Client: The target is a metallopeptidase from Planctomycetia, or possibly one domain of it.

Target sequence: MMILHELAHAYHDQVFGFEHPRIKAAYNRVAAEGIYDSVQRNNGKMERAYGMNNHKEYFAESSEAFFGTNDFYPFDHEQLKRHDPRMDRLLGELWRTAEP

Starting minibinder: SSARERRERRQRREFEAAARAMAIFTEQAPSNKVGDQVVERLKRLVEKHRDDEDADLYKKEVKLFKKLVKEQKAARAAAAQ

A model of the two together, with the target as the first chain:
Amino acid sequence: MMILHELAHAYHDQVFGFEHPRIKAAYNRVAAEGIYDSVQRNNGKMERAYGMNNHKEYFAESSEAFFGTNDFYPFDHEQLKRHDPRMDRLLGELWRTAEP
Amino acid sequence: SSARERRERRQRREFEAAARAMAIFTEQAPSNKVGDQVVERLKRLVEKHRDDEDADLYKKEVKLFKKLVKEQKAARAAAAQ
């Protein structure tokens, strides 16, 4: 999802700064746990998730699942909640989508 | 329906997701320049991917997103009155 991906990068940079410590810590944790080392891509193949390239891509790819559809599992919000519930909660905070 | 119709429906859903995220972004960052900055990044990506099978779809996405940016700027100006 090209538009949402680039919008998420801009949001990350402009609102928080790319070095936001909670996002970096979340990335480092899941990278160490290996939960994205082999996930299904939308072509059916098992691959390392693109979001594991760095913490910026992790934020952008996770945001694509949060709002829409990503090219790697978790593909959508419900799958994100199951696969990576800590990131799902963090994104709810960062995008301020929690109910008032 | 056809494979084309399925791609167009997926593209519309994805655009609507981007519109929801853009609305949040606009409220958190009051500068109107952010939408324009995203448009410029998208233009560079369209050029990078100009040889892809889906290059025309990327161009359509950028065009639709530019309309969204214009609409949100207009809505913001109206709300400020």

Consultant: Every structure and change in binding here is a computational prediction rather than an experimental observation.

Client: In the binder's first two helices, Ala21 touches the target's Phe67 and Trp95, and Leu42 touches its Met2, Ile3 and Glu6. What do A21M and L42Y do together?

Consultant: Predicted binding is about unchanged, so the starting design remains the parent sequence. Met21 additionally reaches the target's Leu4, Leu7 and Ala8, while Tyr42 keeps only Ile3. Gains and losses may cancel, but the two effects cannot be separated.

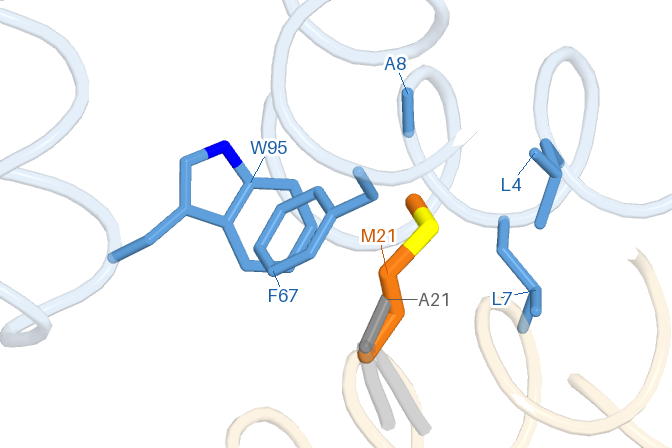
A21M beside Leu4, Leu7, Ala8, Phe67 and Trp95, with the old side chain gray, the new one orange and target residues blue. These views use one predicted model apiece and draw its polar contacts as dashes; the text goes by what most predictions agree on, which may be fewer bonds.

Client: What about L45A? The binder's Leu45, in helix 2, rests against the target's Met2 and Glu6.

Consultant: This is predicted to stabilize the complex, and the design becomes the parent sequence. Alanine keeps both contacts, so leucine's extra bulk seems unnecessary and may have crowded the charged Glu6.

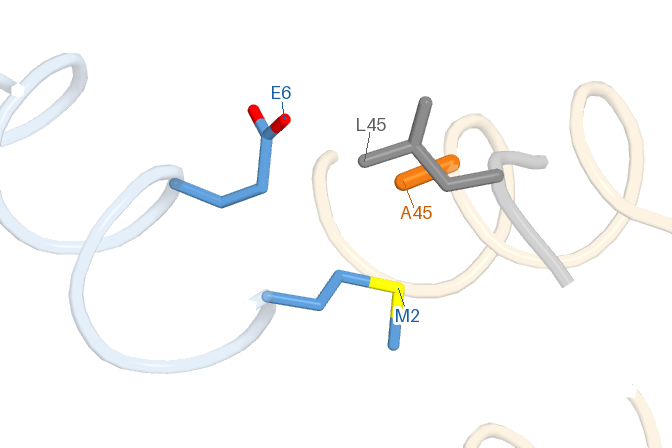
L45A with the target's Met2 and Glu6.

Client: In binder helix 3, Tyr58 lies against the target's Met2. How does Y58L fare?

Consultant: It is predicted to bind worse and is dropped. Leu58 has no lasting contact with the target, probably because it lacks the ring's reach toward the methionine.

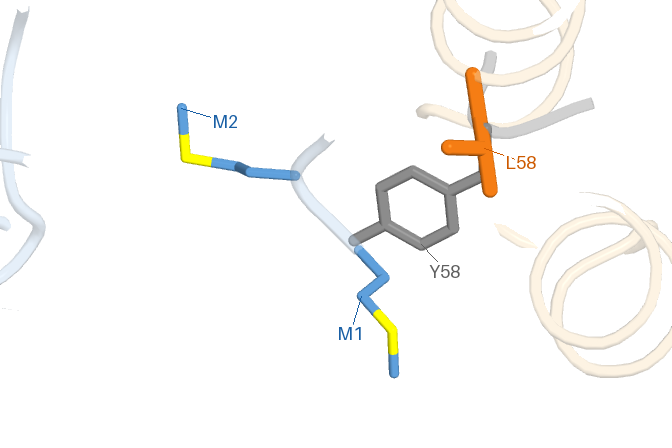
Y58L near the target's Met1 and Met2.

Client: And L42I alone, where the binder's leucine meets Met2, Ile3 and Glu6 on the target?

Consultant: The modelled interface deteriorates, so Leu42 stays. Isoleucine retains only Ile3, and the binder's Ala18 loses its own contact with that residue. Branching next to the backbone may fit poorly here. Tyrosine lost the same partners without a net penalty, though Met21 may have compensated.

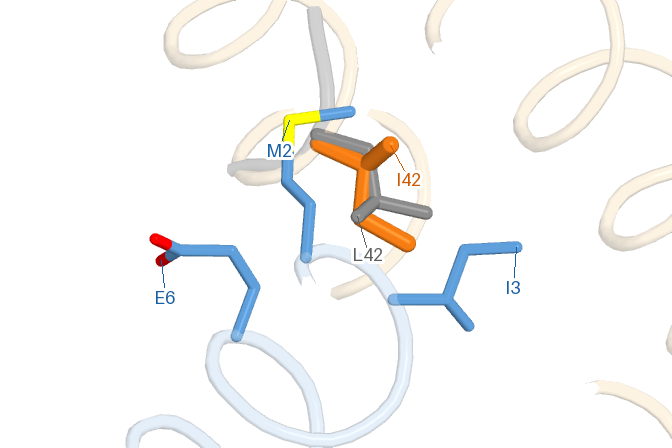
L42I with the target's Met2, Ile3 and Glu6.

Client: The binder's Phe65, in helix 3, contacts the target's Ile3 and Leu7. What happens with F65W?

Consultant: The design is expected to be a weaker binder and is set aside. Tryptophan touches the same residues, so the contacts don't explain the decline; the larger ring may simply be harder to accommodate.

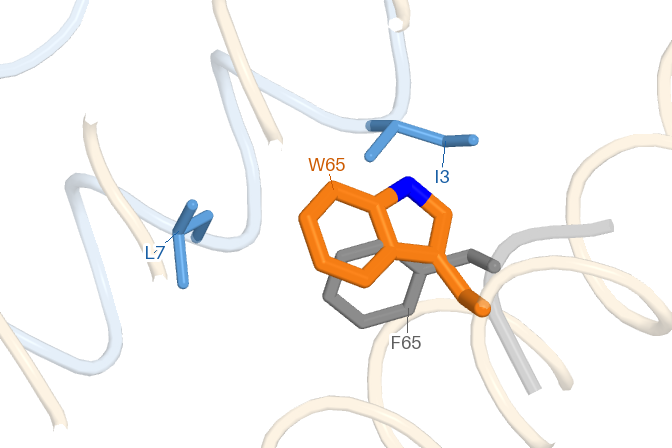
F65W with the target's Ile3 and Leu7.

Client: Arg41 in binder helix 2 forms a salt bridge with the target's Glu6, hydrogen bonds to its backbone, and touches His9 and Ala10. What does R41F do?

Consultant: It is predicted to diminish binding, so arginine stays. Phenylalanine keeps only Ala10. A nonpolar ring can supply neither the charge nor the hydrogen bond, which likely accounts for the loss.

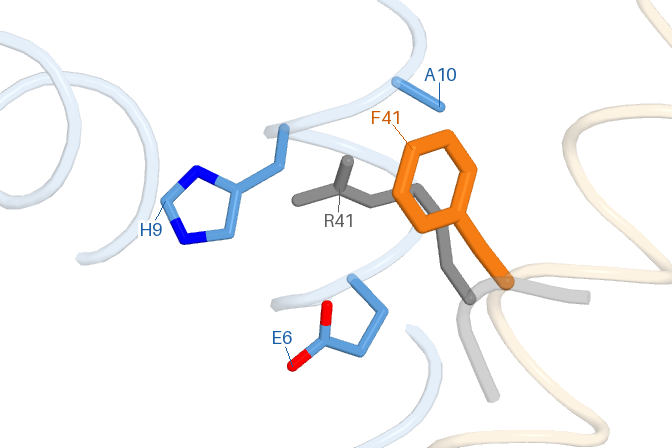
R41F with the target's Glu6, His9 and Ala10.

Client: And R41E, replacing that same partner of the target's Glu6?

Consultant: This is predicted to destabilize the complex and is not kept. Glu41 loses the arginine's contacts and puts a negative charge near Glu6. Both substitutions suggest that this site favors a positive partner.

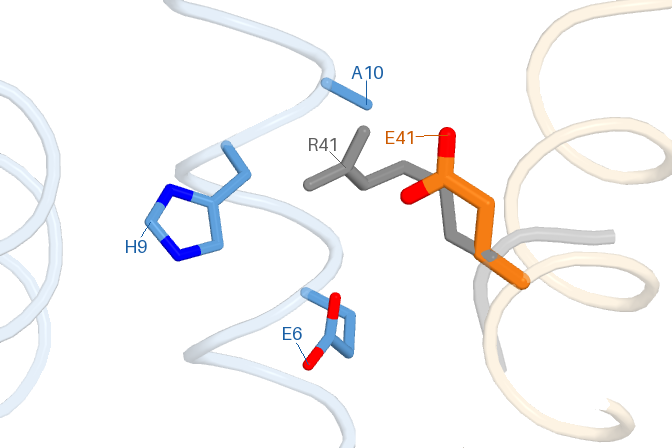
R41E with the target's Glu6, His9 and Ala10.

Client: In binder helix 1, Glu14 touches the target's Met1 and Ala17 touches its Phe67. What about E14D with A17V?

Consultant: The pair is predicted to bind worse, leaving the parent sequence unchanged. Both contacts survive and Val17 adds Met1, but the binder's Arg20 loses its hydrogen bond to the Phe67 backbone. That could matter, as could the lower helix preference of both new residues; neither can be singled out.

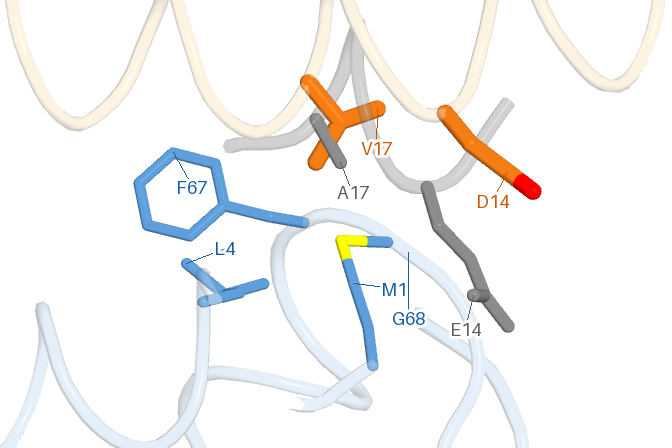
E14D and A17V with the target's Met1, Leu4, Phe67 and Gly68.

Client: The binder's Ala21 now sits against the target's Leu7, Phe67 and Trp95. How does A21I do?

Consultant: The modelled interface deteriorates, and alanine is retained. Isoleucine keeps those partners and new contacts appear elsewhere, so contacts alone give no explanation. Its rigid, branched shape may fit less easily than alanine or flexible methionine.

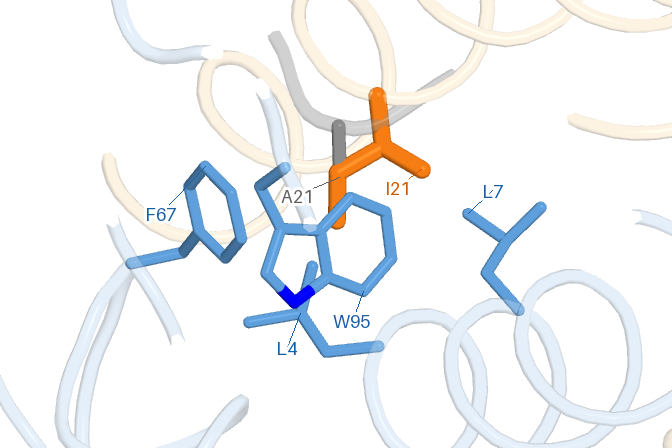
A21I with the target's Leu4, Leu7, Phe67 and Trp95.

Client: What about M22I with A45R? The binder's Met22 touches the target's Leu7, and Ala45 touches its Met2 and Glu6.

Consultant: The design is expected to be a much weaker binder and is discarded. No reliable binding arrangement emerges, so there are no new contacts to interpret and no way to apportion the loss.

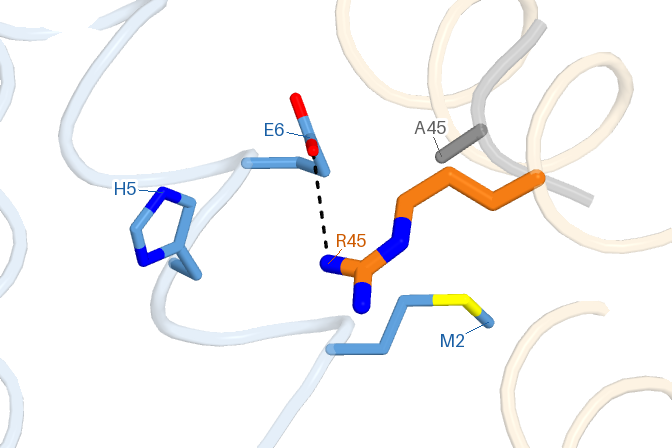
A45R with the target's Met2, His5 and Glu6.

Client: Gln28 in binder helix 1 contacts the target's Tyr11 and Arg96, while Val38 in helix 2 contacts its Leu7. What do Q28M and V38T do?

Consultant: They are predicted to boost binding greatly, and both enter the parent sequence. Met28 lies against the target's Tyr11 and Trp95, and Thr38 meets Glu6 as well as Leu7. The binder shifts, bringing its Ala17 to the target's Met1 and its Ala21 to Ile3 and Leu4. Methionine plausibly suits the aromatic patch, and threonine the partly polar site, but this design cannot divide the credit.

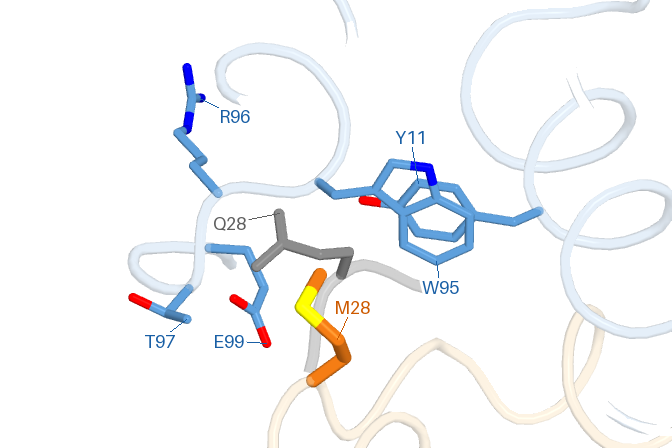
Q28M with the target's Tyr11, Trp95 and Arg96, the old binder superimposed on the new pose.

Client: The binder's Glu14 now only grazes the target's Met2, and Phe65 rests on its Ile3. What about E14W with F65L?

Consultant: The modelled interface deteriorates sharply, so neither is kept. The binder shifts, Trp14 reaches the target's Met1 and Thr69, and Leu65 hardly reaches Ile3. Poorer cover of that hydrophobic residue may contribute, though the bulky tryptophan could also be responsible.

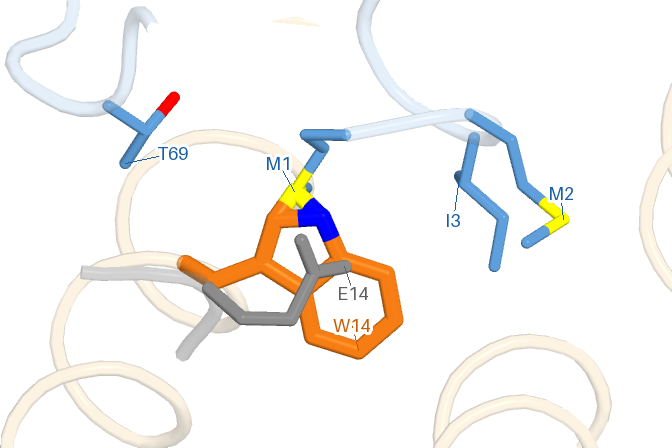
E14W with the target's Met1, Met2, Ile3 and Thr69, the old binder superimposed on the new pose.

Client: Gln37 in binder helix 2 touches the target's Ala10, Asp13 and Gln14, hydrogen bonding to Asp13. Leu42 still meets its Met2, Ile3 and Glu6. How do Q37K and L42Q fare?

Consultant: Together they are predicted to bind far worse and are dropped. In a shifted pose, Lys37 makes no persistent contact, despite its charge complementing Asp13, and Gln42 keeps only Ile3. Either the lost hydrogen bond or a polar group at a largely hydrophobic site could be costly.

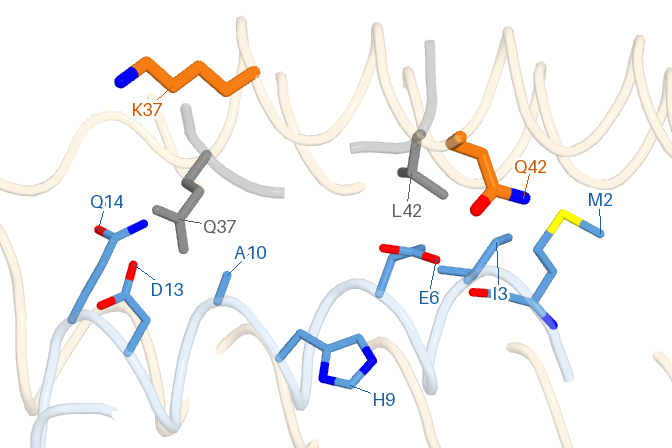
Q37K and L42Q with the target's Met2, Ile3, Glu6, Ala10, Asp13 and Gln14.

Client: Ala18 in binder helix 1 just brushes the target's Met1 and Ile3. What does A18V do?

Consultant: It is predicted to destabilize the complex considerably, so alanine stays. Valine makes fuller contact with Met1 and Ile3 and adds Leu4, while the binder's Ala21 leaves Ile3 and Leu4. The extra bulk may wedge the helix out of a close fit.

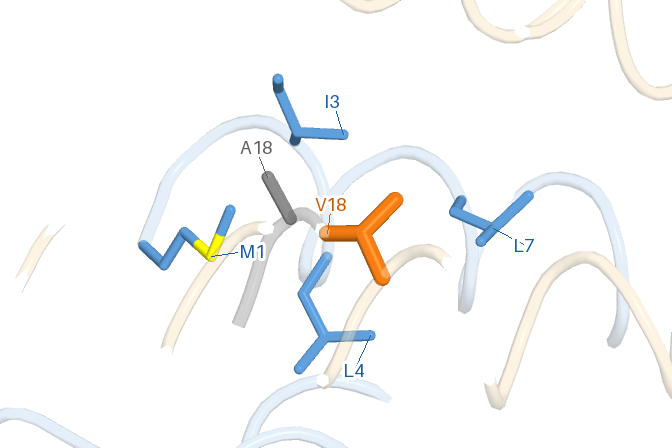
A18V with the target's Met1, Ile3, Leu4 and Leu7, the old binder superimposed on the new pose.

Client: And A21Y, with the binder's Ala21 currently against the target's Ile3 and Leu4?

Consultant: This design is expected to be a far weaker binder and is not adopted. Tyr21 meets the target's Met1 and Phe67 instead, the pose moves, and the binder's Gln37 loses its hydrogen bond to the target's Asp13. A large, rigid ring probably cannot fit where alanine sits.

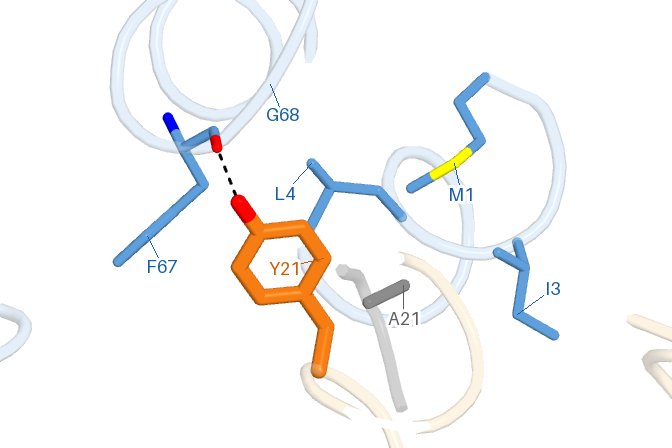
A21Y with the target's Met1, Ile3, Leu4 and Phe67.

Client: The binder's Met28 lies against the target's Tyr11 and Trp95. What happens with M28Q, restoring glutamine while keeping Thr38?

Consultant: That is predicted to diminish binding greatly, so Met28 stays. Glutamine touches and hydrogen bonds to the target's Arg96 but leaves both aromatic residues. This isolates methionine's importance alongside Thr38, and suggests that hydrophobic contact is worth more here than that hydrogen bond.

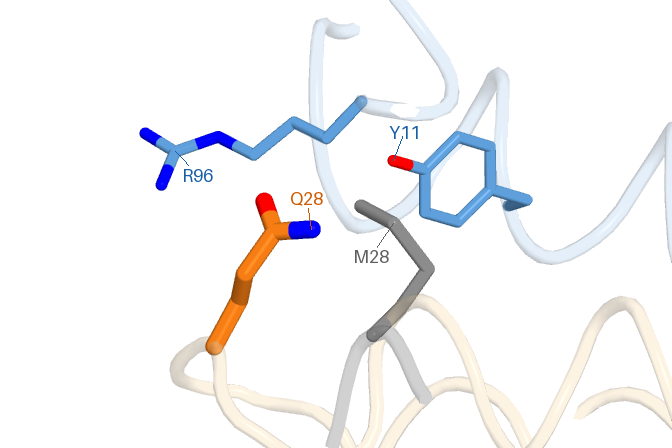
M28Q with the target's Tyr11 and Arg96, the old binder superimposed on the new pose.

Client: What about E14N alone, given the light contact between the binder's Glu14 and the target's Met2?

Consultant: It is predicted to bind much worse, and glutamate is retained. Asn14 touches the target's Met1 and hydrogen bonds to the Thr69 backbone, so its contacts don't explain the loss. Glutamate may help support the binder's helix, which would also fit the paired designs with aspartate and tryptophan.

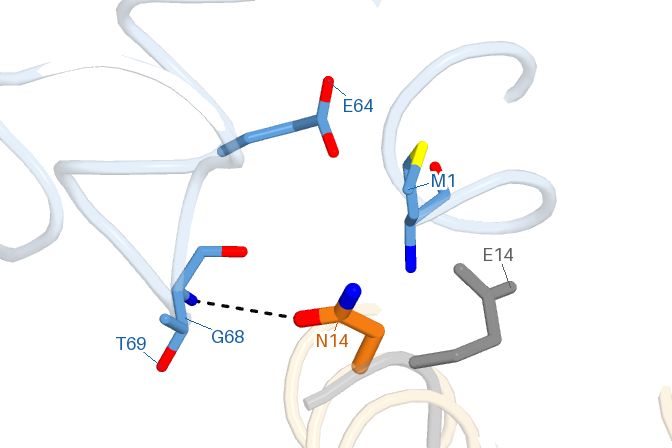
E14N with the target's Met1, Glu64, Gly68 and Thr69, the old binder superimposed on the new pose.

Client: The binder's Thr38 contacts the target's Glu6 and Leu7. How does T38E fare?

Consultant: The modelled interface deteriorates badly, so threonine stays. The binder shifts, and Glu38 trades Leu7 for the target's Ala10 while remaining beside Glu6. A longer, negative side chain probably suits neither the acidic neighbor nor the hydrophobic one.

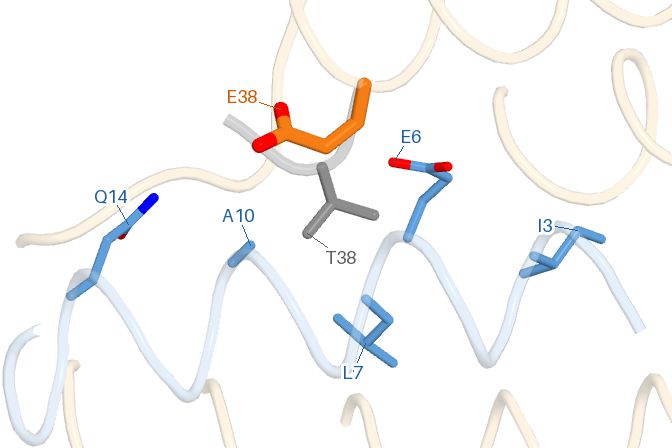
T38E with the target's Ile3, Glu6, Leu7, Ala10 and Gln14.

Client: Gly35 in binder helix 2 has no consistent contact with the target. What does G35L do?

Consultant: It is predicted to stabilize the complex, and Leu35 joins the parent sequence. Leucine makes no steady target contact either, so the benefit may come from firming up the helix, where glycine is unfavorable. The pose shifts, returning the binder's Ala17 and Ala21 to the target's Phe67. Several designs with weaker predicted binding share that movement, so it cannot explain the outcome by itself.

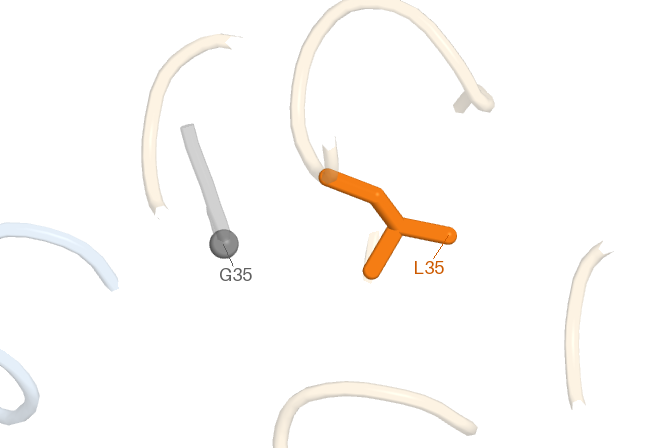
G35L, with no target residue close enough to be drawn.

Client: Which design is best overall?

Consultant: The one combining Q28M, G35L, V38T and L45A. It is predicted to bind far better than the starting design, with a confidently modelled interface.

Final sequence: SSARERRERRQRREFEAAARAMAIFTEMAPSNKVLDQTVERLKRAVEKHRDDEDADLYKKEVKLFKKLVKEQKAARAAAAQ

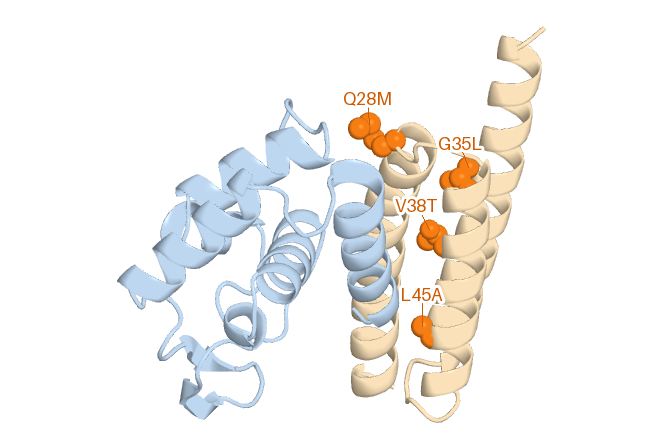
The whole final complex, with the target pale blue, the binder pale orange and side chains that differ from the start as orange spheres.

Client: What does this target want from a binder?

Consultant: The predictions favor hydrophobic cover for the target's Met2, Ile3, Leu7 and Tyr11, and for Phe67 and Trp95, together with a positive partner for Glu6.

On binder helix 1, they favor methionine at 28, which finally touches the target's Tyr11, Val15 and Arg96. Small alanines suit 18 and 21, and glutamate remains preferred at 14. The binder's Arg20, Met22, Ile24 and Phe25 also carry the modelled interface, though none is varied alone.

On helix 2, they favor arginine at 41, leucine at 42, alanine at 45, a compact, uncharged residue at 38 and leucine over glycine at 35. On helix 3, Tyr58 and Phe65 are preferred against the target's Met2, Ile3 and Leu7.

The predictions disfavor acidic residues beside the target's Glu6, branched or aromatic bulk in place of the binder's Ala18 and Ala21, and swapping its Met28 or Tyr58 for residues that give up their hydrophobic contacts. Extra contacts alone do not mean stronger predicted binding; shape and charge appear to matter more.